# A minibinder on a YceI-like protein, mutation by mutation

The surface this binder covers is made mostly of loops, with a helix and a little strand alongside, and it mixes hydrophobic side chains with charged ones. It belongs to a lipid/polyisoprenoid-binding YceI-like domain-containing protein from Pseudomonadota.

Target sequence: MNKTLIALALTSTLNVSAFAADSYTIDSRHTFPSFEVSHLGFSIQRGRFNNSAGKITLDTSAKSGSIDVTIDTASIDTGLAELEKHLQGEDFFDVAKYPTITFTSKSLKFEGDKLIGANGDFTMHGVTKPVNLVIDHFRCAPHPMNKKPTCGANATTTIKRSEFGITKYVPAVGDEVKIVIQVEATKD

The binder has 85 residues and lays two helices against that surface.

Starting sequence: DAKLARQVEDTVDFFIDVEISEHRRLVAREGMRGRGIRPYTRAEIQEMKDRLRGFLRPMFARQRARMRRARAAAIANGLPPRREV

This is the structural model for those sequences.
Amino acid sequence: MNKTLIALALTSTLNVSAFAADSYTIDSRHTFPSFEVSHLGFSIQRGRFNNSAGKITLDTSAKSGSIDVTIDTASIDTGLAELEKHLQGEDFFDVAKYPTITFTSKSLKFEGDKLIGANGDFTMHGVTKPVNLVIDHFRCAPHPMNKKPTCGANATTTIKRSEFGITKYVPAVGDEVKIVIQVEATKD
Amino acid sequence: DAKLARQVEDTVDFFIDVEISEHRRLVAREGMRGRGIRPYTRAEIQEMKDRLRGFLRPMFARQRARMRRARAAAIANGLPPRREV
Repeated sequence: MNKTLIALALTSTLNVSAFAADSYTIDSRHTFPSFEVSHLGFSIQRGRFNNSAGKITLDTSAKSGSIDVTIDTASIDTGLAELEKHLQGEDFFDVAKYPTITFTSKSLKFEGDKLIGANGDFTMHGVTKPVNLVIDHFRCAPHPMNKKPTCGANATTTIKRSEFGITKYVPAVGDEVKIVIQVEATKD
Repeated sequence: DAKLARQVEDTVDFFIDVEISEHRRLVAREGMRGRGIRPYTRAEIQEMKDRLRGFLRPMFARQRARMRRARAAAIANGLPPRREV
């Protein structure tokens, strides 16, 4: 076998490996998709989901990546137990039938070298709609506790819950829902 | 207008269920502290329902009017009509 052919094969293998995007696993203890909704027109009330999981890939040279996030709907937390019972029921998230909310994206947005958003498919209450996330903070650095490469971000978007079939009590419970996300992820 | 009345009553029931539950928790917590906060009476609950109904009915009526205008506009533009609230 020619040594030159072996060297070319190794170079091609290295190029495939050098093409690899970095892979990250979401840290569920620092990732809480949150929502804001009008209450009787008096105030904006907030709730969150305490249990999310997923994977993120980033390829900084290609300015590309992917997001695959799953939110456990039963993990809803408003600080009010009776409200949580209602939100888990048929009138809202219906967690027995729809145990997860998902967001999947292969379309990251950049302004120059700055990550500013993501387009993806948001699935809630059995309905999938395209959603644009605005990313207004993004930072990657070694984690101070264990030195593992860690990324964090803040993201927002706005939806109408009626477009997902969650129509009960509109407009006394507002139709417009602002989604506010804090996420942290650790390199695999 | 039975649909409007059902929407309003369902919404009244939702908000009152949450209010009664949260007040019951307050009664239990403050009772452990010796503060004598009492449960709502039936008359107090009914008064809250009546006031909330009066607040909600015009809100739902305005929403229905907005949806009817949106439906009429969709039809005029050759689009599928929106479901009436």

Every structure and outcome here is a model's prediction, not an experimental result. Each trial mutates the baseline, the best design so far, and is compared with it. Mutations carry forward only when a variant becomes the new baseline.

## Trial 1: D10Y/F14H

On binder helix 1, Asp10 forms a salt bridge with target Lys168, while Phe14 nestles among target Leu83, His86, Phe92 and Tyr169. With D10Y/F14H, predicted binding goes down.

The variant cannot be placed reliably on the target. Losing the charge pair or making the ring polar could each be responsible.

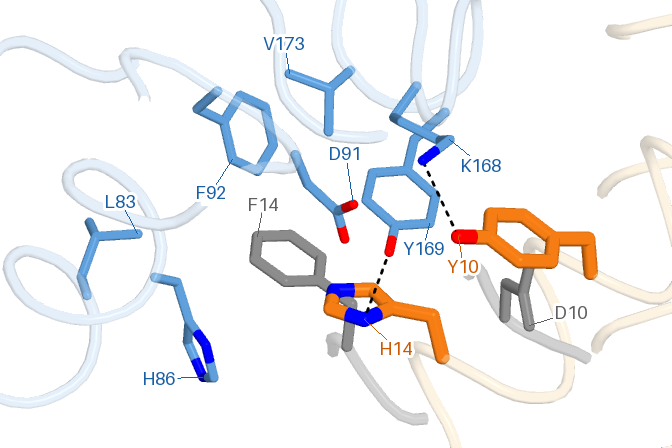
D10Y/F14H near target Leu83, His86, Phe92, Lys168 and Tyr169, with old side chains gray, new ones orange and target residues blue. The close-ups each come from a single predicted structure, whose polar contacts are dashed; the text counts only contacts that most of the models share.

## Trial 2: Q63Y

Gln63, on binder helix 2, rests against target Pro171. The prediction places Q63Y above the baseline, and it is carried forward.

Tyr63 touches target Val170 as well as Pro171 and hydrogen-bonds to Asp175. The ring probably covers this nonpolar loop better, although the binder's Asp10, Phe14 and Phe60 each give up some packing.

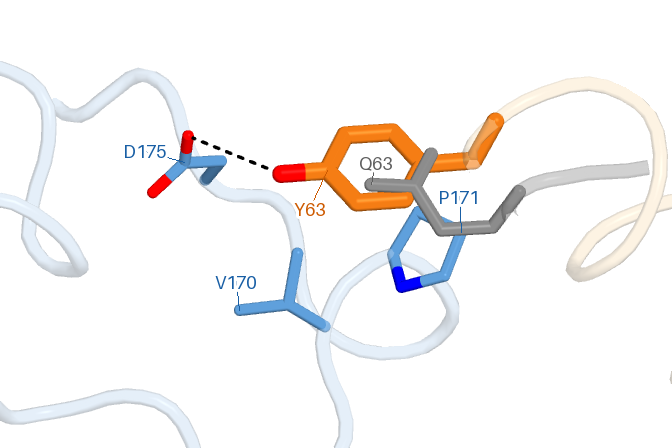
Q63Y with target Val170, Pro171 and Asp175.

## Trial 3: R25A

Arg25, on binder helix 1, lies against target Glu82 in a salt bridge. R25A leaves the modelled hold neither tighter nor looser.

Alanine makes no lasting contact, so the bridge seems to add little, as is common when water competes for the charges.

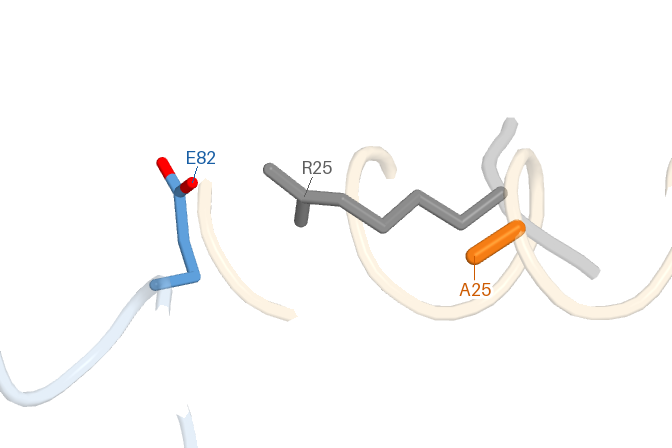
R25A with target Glu82.

## Trial 4: E22N

Glu22, on binder helix 1, sits near the like charge of target Glu82. The E22N variant is predicted to associate about as readily as the baseline.

Asn22 has no steady partner on the target, and any repulsion it relieves is probably small.

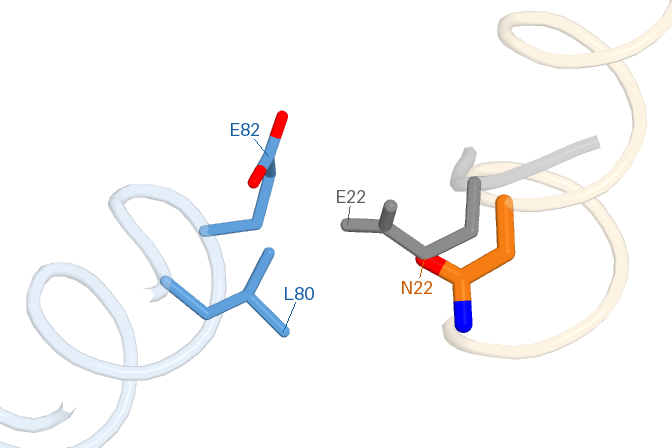
E22N with target Leu80 and Glu82.

## Trial 5: T11K

Thr11, on binder helix 1, leans on target Tyr169. If T11K is introduced, binding is expected to weaken sharply.

No dependable bound structure emerges. A long, charged lysine probably cannot fit where compact threonine meets the aromatic ring.

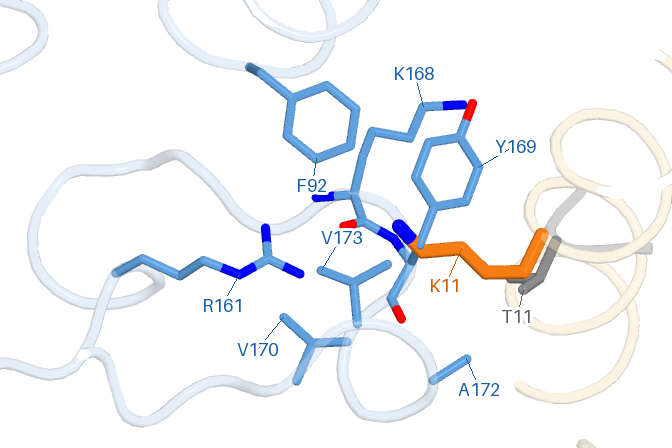
T11K overlaid on the baseline pose, near target Phe92, Arg161, Lys168 and Tyr169.

## Trial 6: D10E

D10E lengthens the binder side chain that pairs with target Lys168. Predicted binding stays put.

Glu10 keeps the salt bridge, presumably because the flexible lysine can meet either acid.

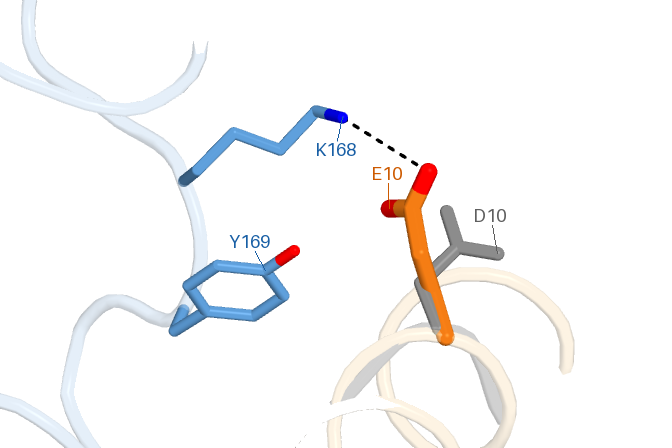
D10E with target Lys168 and Tyr169.

## Trial 7: S21G

Ser21, on binder helix 1, only grazes target Glu82. The calculation puts S21G far above the baseline, and it joins Q63Y in the new one.

Gly21 also just brushes Glu82, but its neighbors gain contacts. Binder Asp17 now lies against target His86 and hydrogen-bonds to it, and binder Phe14 regains target Leu83. Glycine usually costs a helix some stability, but here removing the side chain may let the helix settle closer.

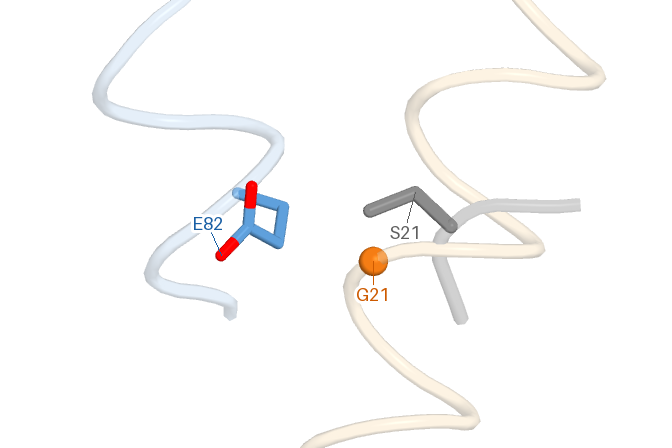
S21G with target Glu82.

## Trial 8: I20V/R83V

Ile20, on binder helix 1, has no steady target contact, and Arg83, in the binder's terminal loop, skims target Thr167. With I20V/R83V, the computed grip is about the same.

Neither valine engages the target, so little appears to be lost or gained.

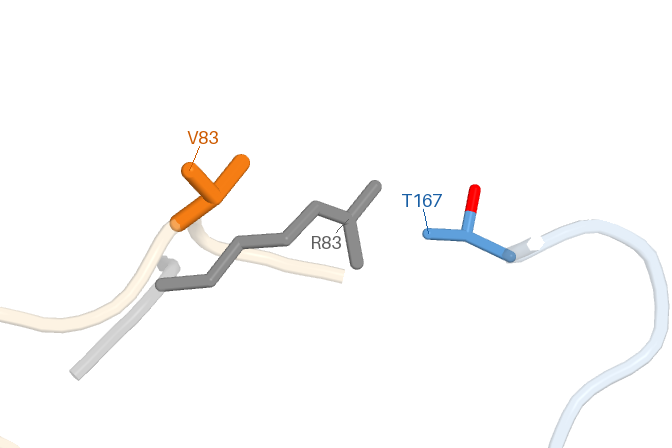
R83V with target Thr167.

## Trial 9: F14Q

F14Q replaces the binder ring held among target Leu83, His86, Phe92 and Tyr169 with an amide. This variant is predicted to associate far less readily than the baseline.

Its position on the target is uncertain. This single mutation isolates Phe14, and suggests that a polar chain cannot replace the ring in a largely hydrophobic pocket.

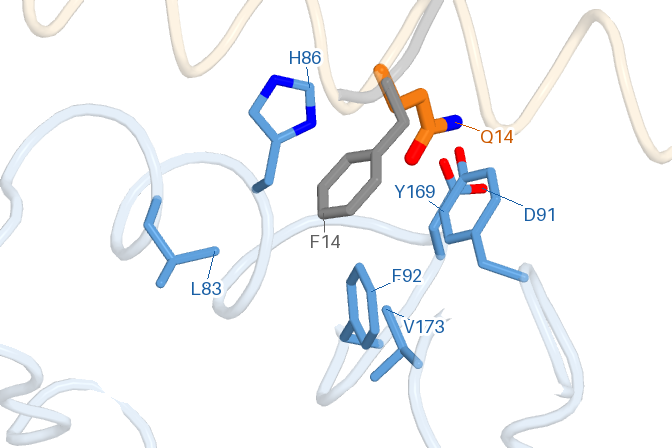
F14Q overlaid on the baseline pose, near target Leu83, His86, Phe92 and Tyr169.

## Trial 10: F14N

F14N swaps binder Phe14, in that same pocket, for a shorter amide. With it, binding is expected to weaken greatly.

Again there is no trustworthy complex. Asparagine probably leaves the pocket underfilled, and burying its polar group would be costly.

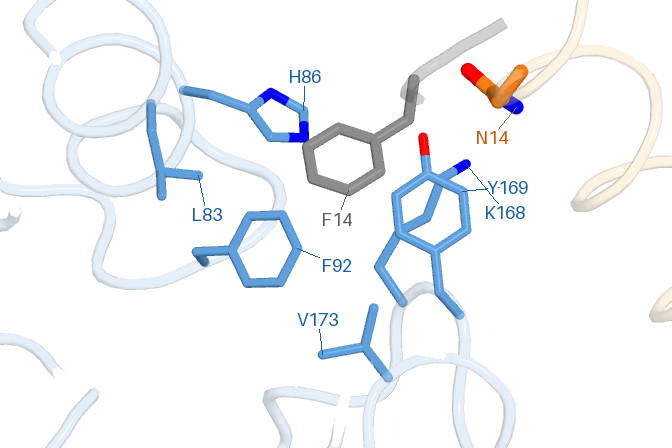
F14N near target Leu83, His86, Phe92 and Tyr169.

## Trial 11: R83K

R83K keeps the positive charge where the binder's loop lightly touches target Thr167. Modelled binding holds steady.

Lys83 makes no stable contact. Binder Arg25 also loses its salt bridge to target Glu82, another hint that this pair is dispensable.

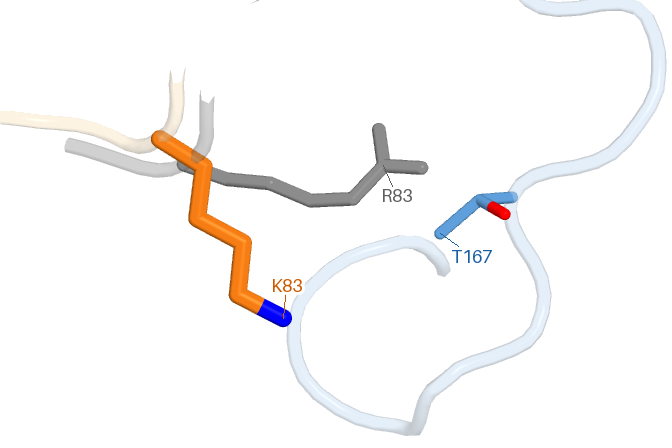
R83K with target Thr167.

## Trial 12: V18I/R83V

Val18, on binder helix 1, presses against target Leu83 and His86, while binder Arg83 grazes target Thr167. The prediction places V18I/R83V level with the baseline.

Ile18 additionally reaches target Glu82, but binder Phe14 loses Leu83, and Val83 finds no steady partner. The extra bulk may simply trade one contact for another.

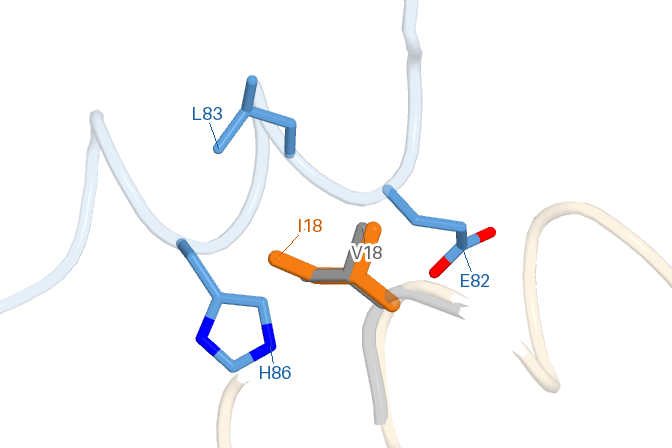
V18I with target Glu82, Leu83 and His86.

## Trial 13: G21Y

G21Y puts a large ring where binder Gly21 scarcely meets target Glu82. The predicted hold becomes much looser.

Tyr21 lies against Glu82, but binder Asp17 loses its packing with target His86, and binder Val18 loses both Leu83 and His86. The ring likely props the helices apart, which fits glycine's advantage over serine.

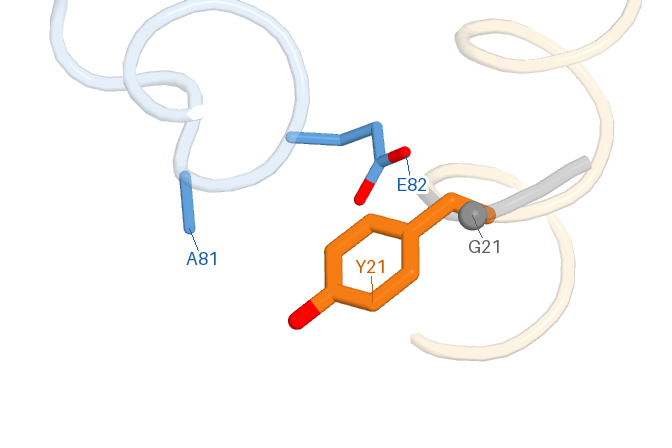
G21Y with target Ala81 and Glu82.

## Trial 14: F14N/D17P

Binder Phe14 fills the pocket that includes target His86, and binder Asp17, a helical turn away, hydrogen-bonds to that histidine. The F14N/D17P variant is computed to associate far less readily than the baseline.

No reliable arrangement is found. Proline may disrupt helix 1, but F14N alone already ranks far lower, so the share due to D17P is unknown.

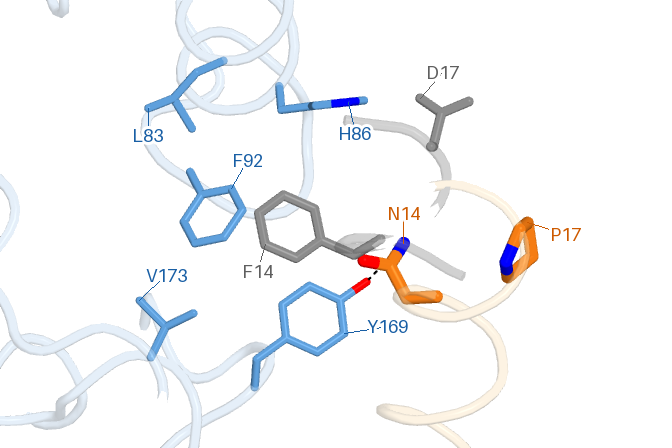
F14N/D17P near target Leu83, His86, Phe92 and Tyr169.

## Trial 15: R82P/R83V

In the binder's terminal loop, Arg82 has no lasting target contact and Arg83 skims target Thr167. If R82P/R83V is introduced, binding is predicted to improve, and both mutations enter the baseline.

Val83 now rests on target Ser162 and Glu163, and binder Val85 gains target Thr167 and Val170. Pro82 makes no steady contact itself. Since R83V brings no gain in its earlier pairings, proline may shape the loop so that the valines can land, although R82P is never tested alone.

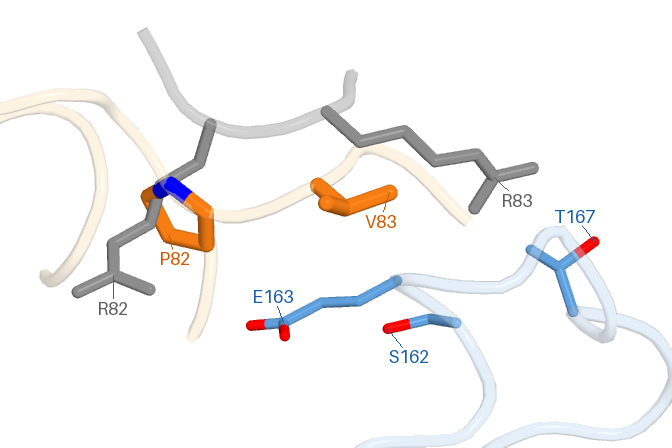
R82P/R83V with target Ser162, Glu163 and Thr167.

## Trial 16: A5R/R68E

Neither Ala5, on binder helix 1, nor Arg68, on helix 2, has a steady target contact. With A5R/R68E, predicted binding is essentially unchanged.

The new residues also stay off the interface, which probably explains why their charges matter little.

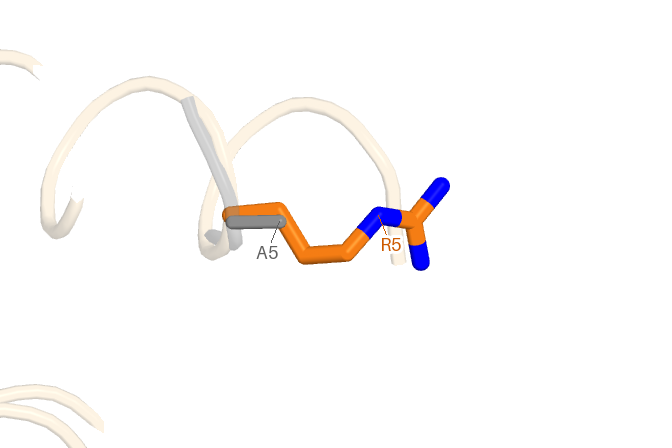
A5R, with no target residue close enough to draw.

## Trial 17: F55Y

Phe55, on binder helix 2, covers target Leu40 and Phe42. The calculation ranks F55Y alongside the baseline.

Tyr55 keeps both contacts and adds a hydrogen bond to the Leu40 backbone. That bond may only repay the cost of stripping water from the hydroxyl.

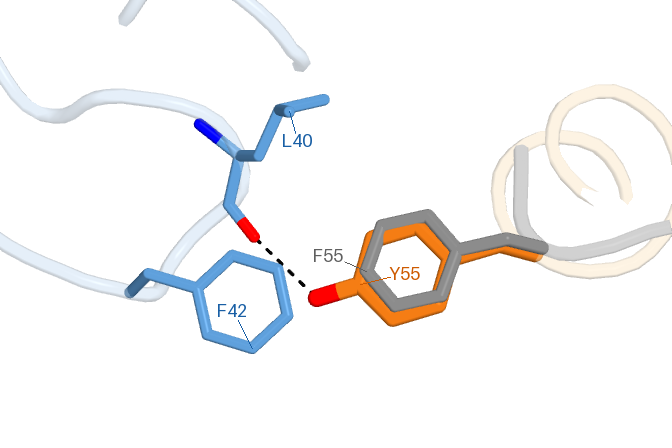
F55Y with target Leu40 and Phe42.

## Trial 18: F15M

Phe15, on binder helix 1, contacts target His39, Leu40, Ala172 and Val173. With F15M, binding is expected to stay about the same.

Met15 retains only Leu40 and Ala172, suggesting that a flexible hydrophobic chain is enough here.

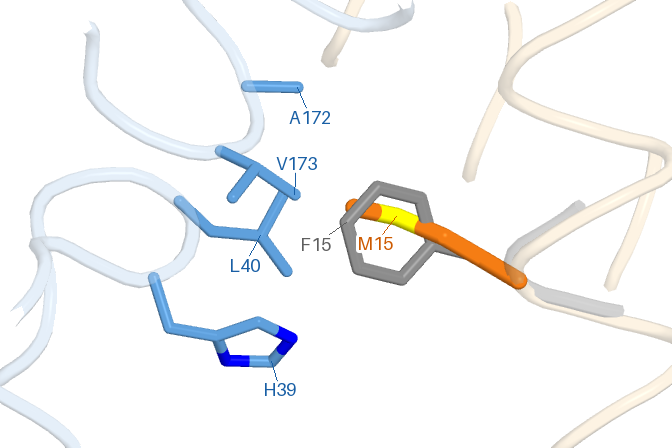
F15M with target His39, Leu40, Ala172 and Val173.

## The final design: S21G/Q63Y/R82P/R83V

The best design carries S21G/Q63Y/R82P/R83V. It ranks far above the start in predicted binding, and its interface is modelled with confidence.

Final sequence: DAKLARQVEDTVDFFIDVEIGEHRRLVAREGMRGRGIRPYTRAEIQEMKDRLRGFLRPMFARYRARMRRARAAAIANGLPPPVEV

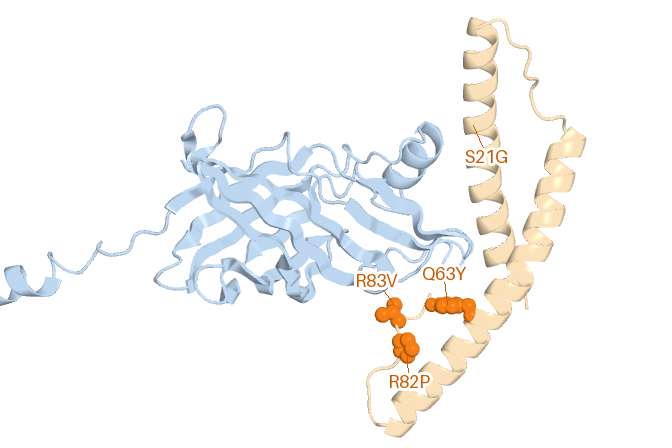
The final complex, with the target pale blue, the binder pale orange and side chains that differ from the start as orange spheres.

## What this target wants from a binder

The predictions favor a hydrophobic center. On binder helix 1, that means phenylalanine at 14, among target Leu83, His86, Phe92 and Tyr169, and compact threonine at 11. Position 15 accepts phenylalanine or methionine. Glycine is preferred at 21, apparently letting binder Asp17 and Val18 lie against the target helix.

On binder helix 2, either phenylalanine or tyrosine at 55 covers target Leu40 and Phe42. Binder Met59, Phe60 and Tyr63 cover the target loop from Val170 to Ala172. The Tyr63 hydrogen bond is absent from the final model, so its packing may matter more. In the binder's tail, proline at 82 and valine at 83 are favored as a pair.

The charged positions look more forgiving: binder position 10 takes either acid, and 22 or 25 can lose its charge. The predictions argue most strongly against polar amides at 14, lysine at 11 and a bulky ring at 21.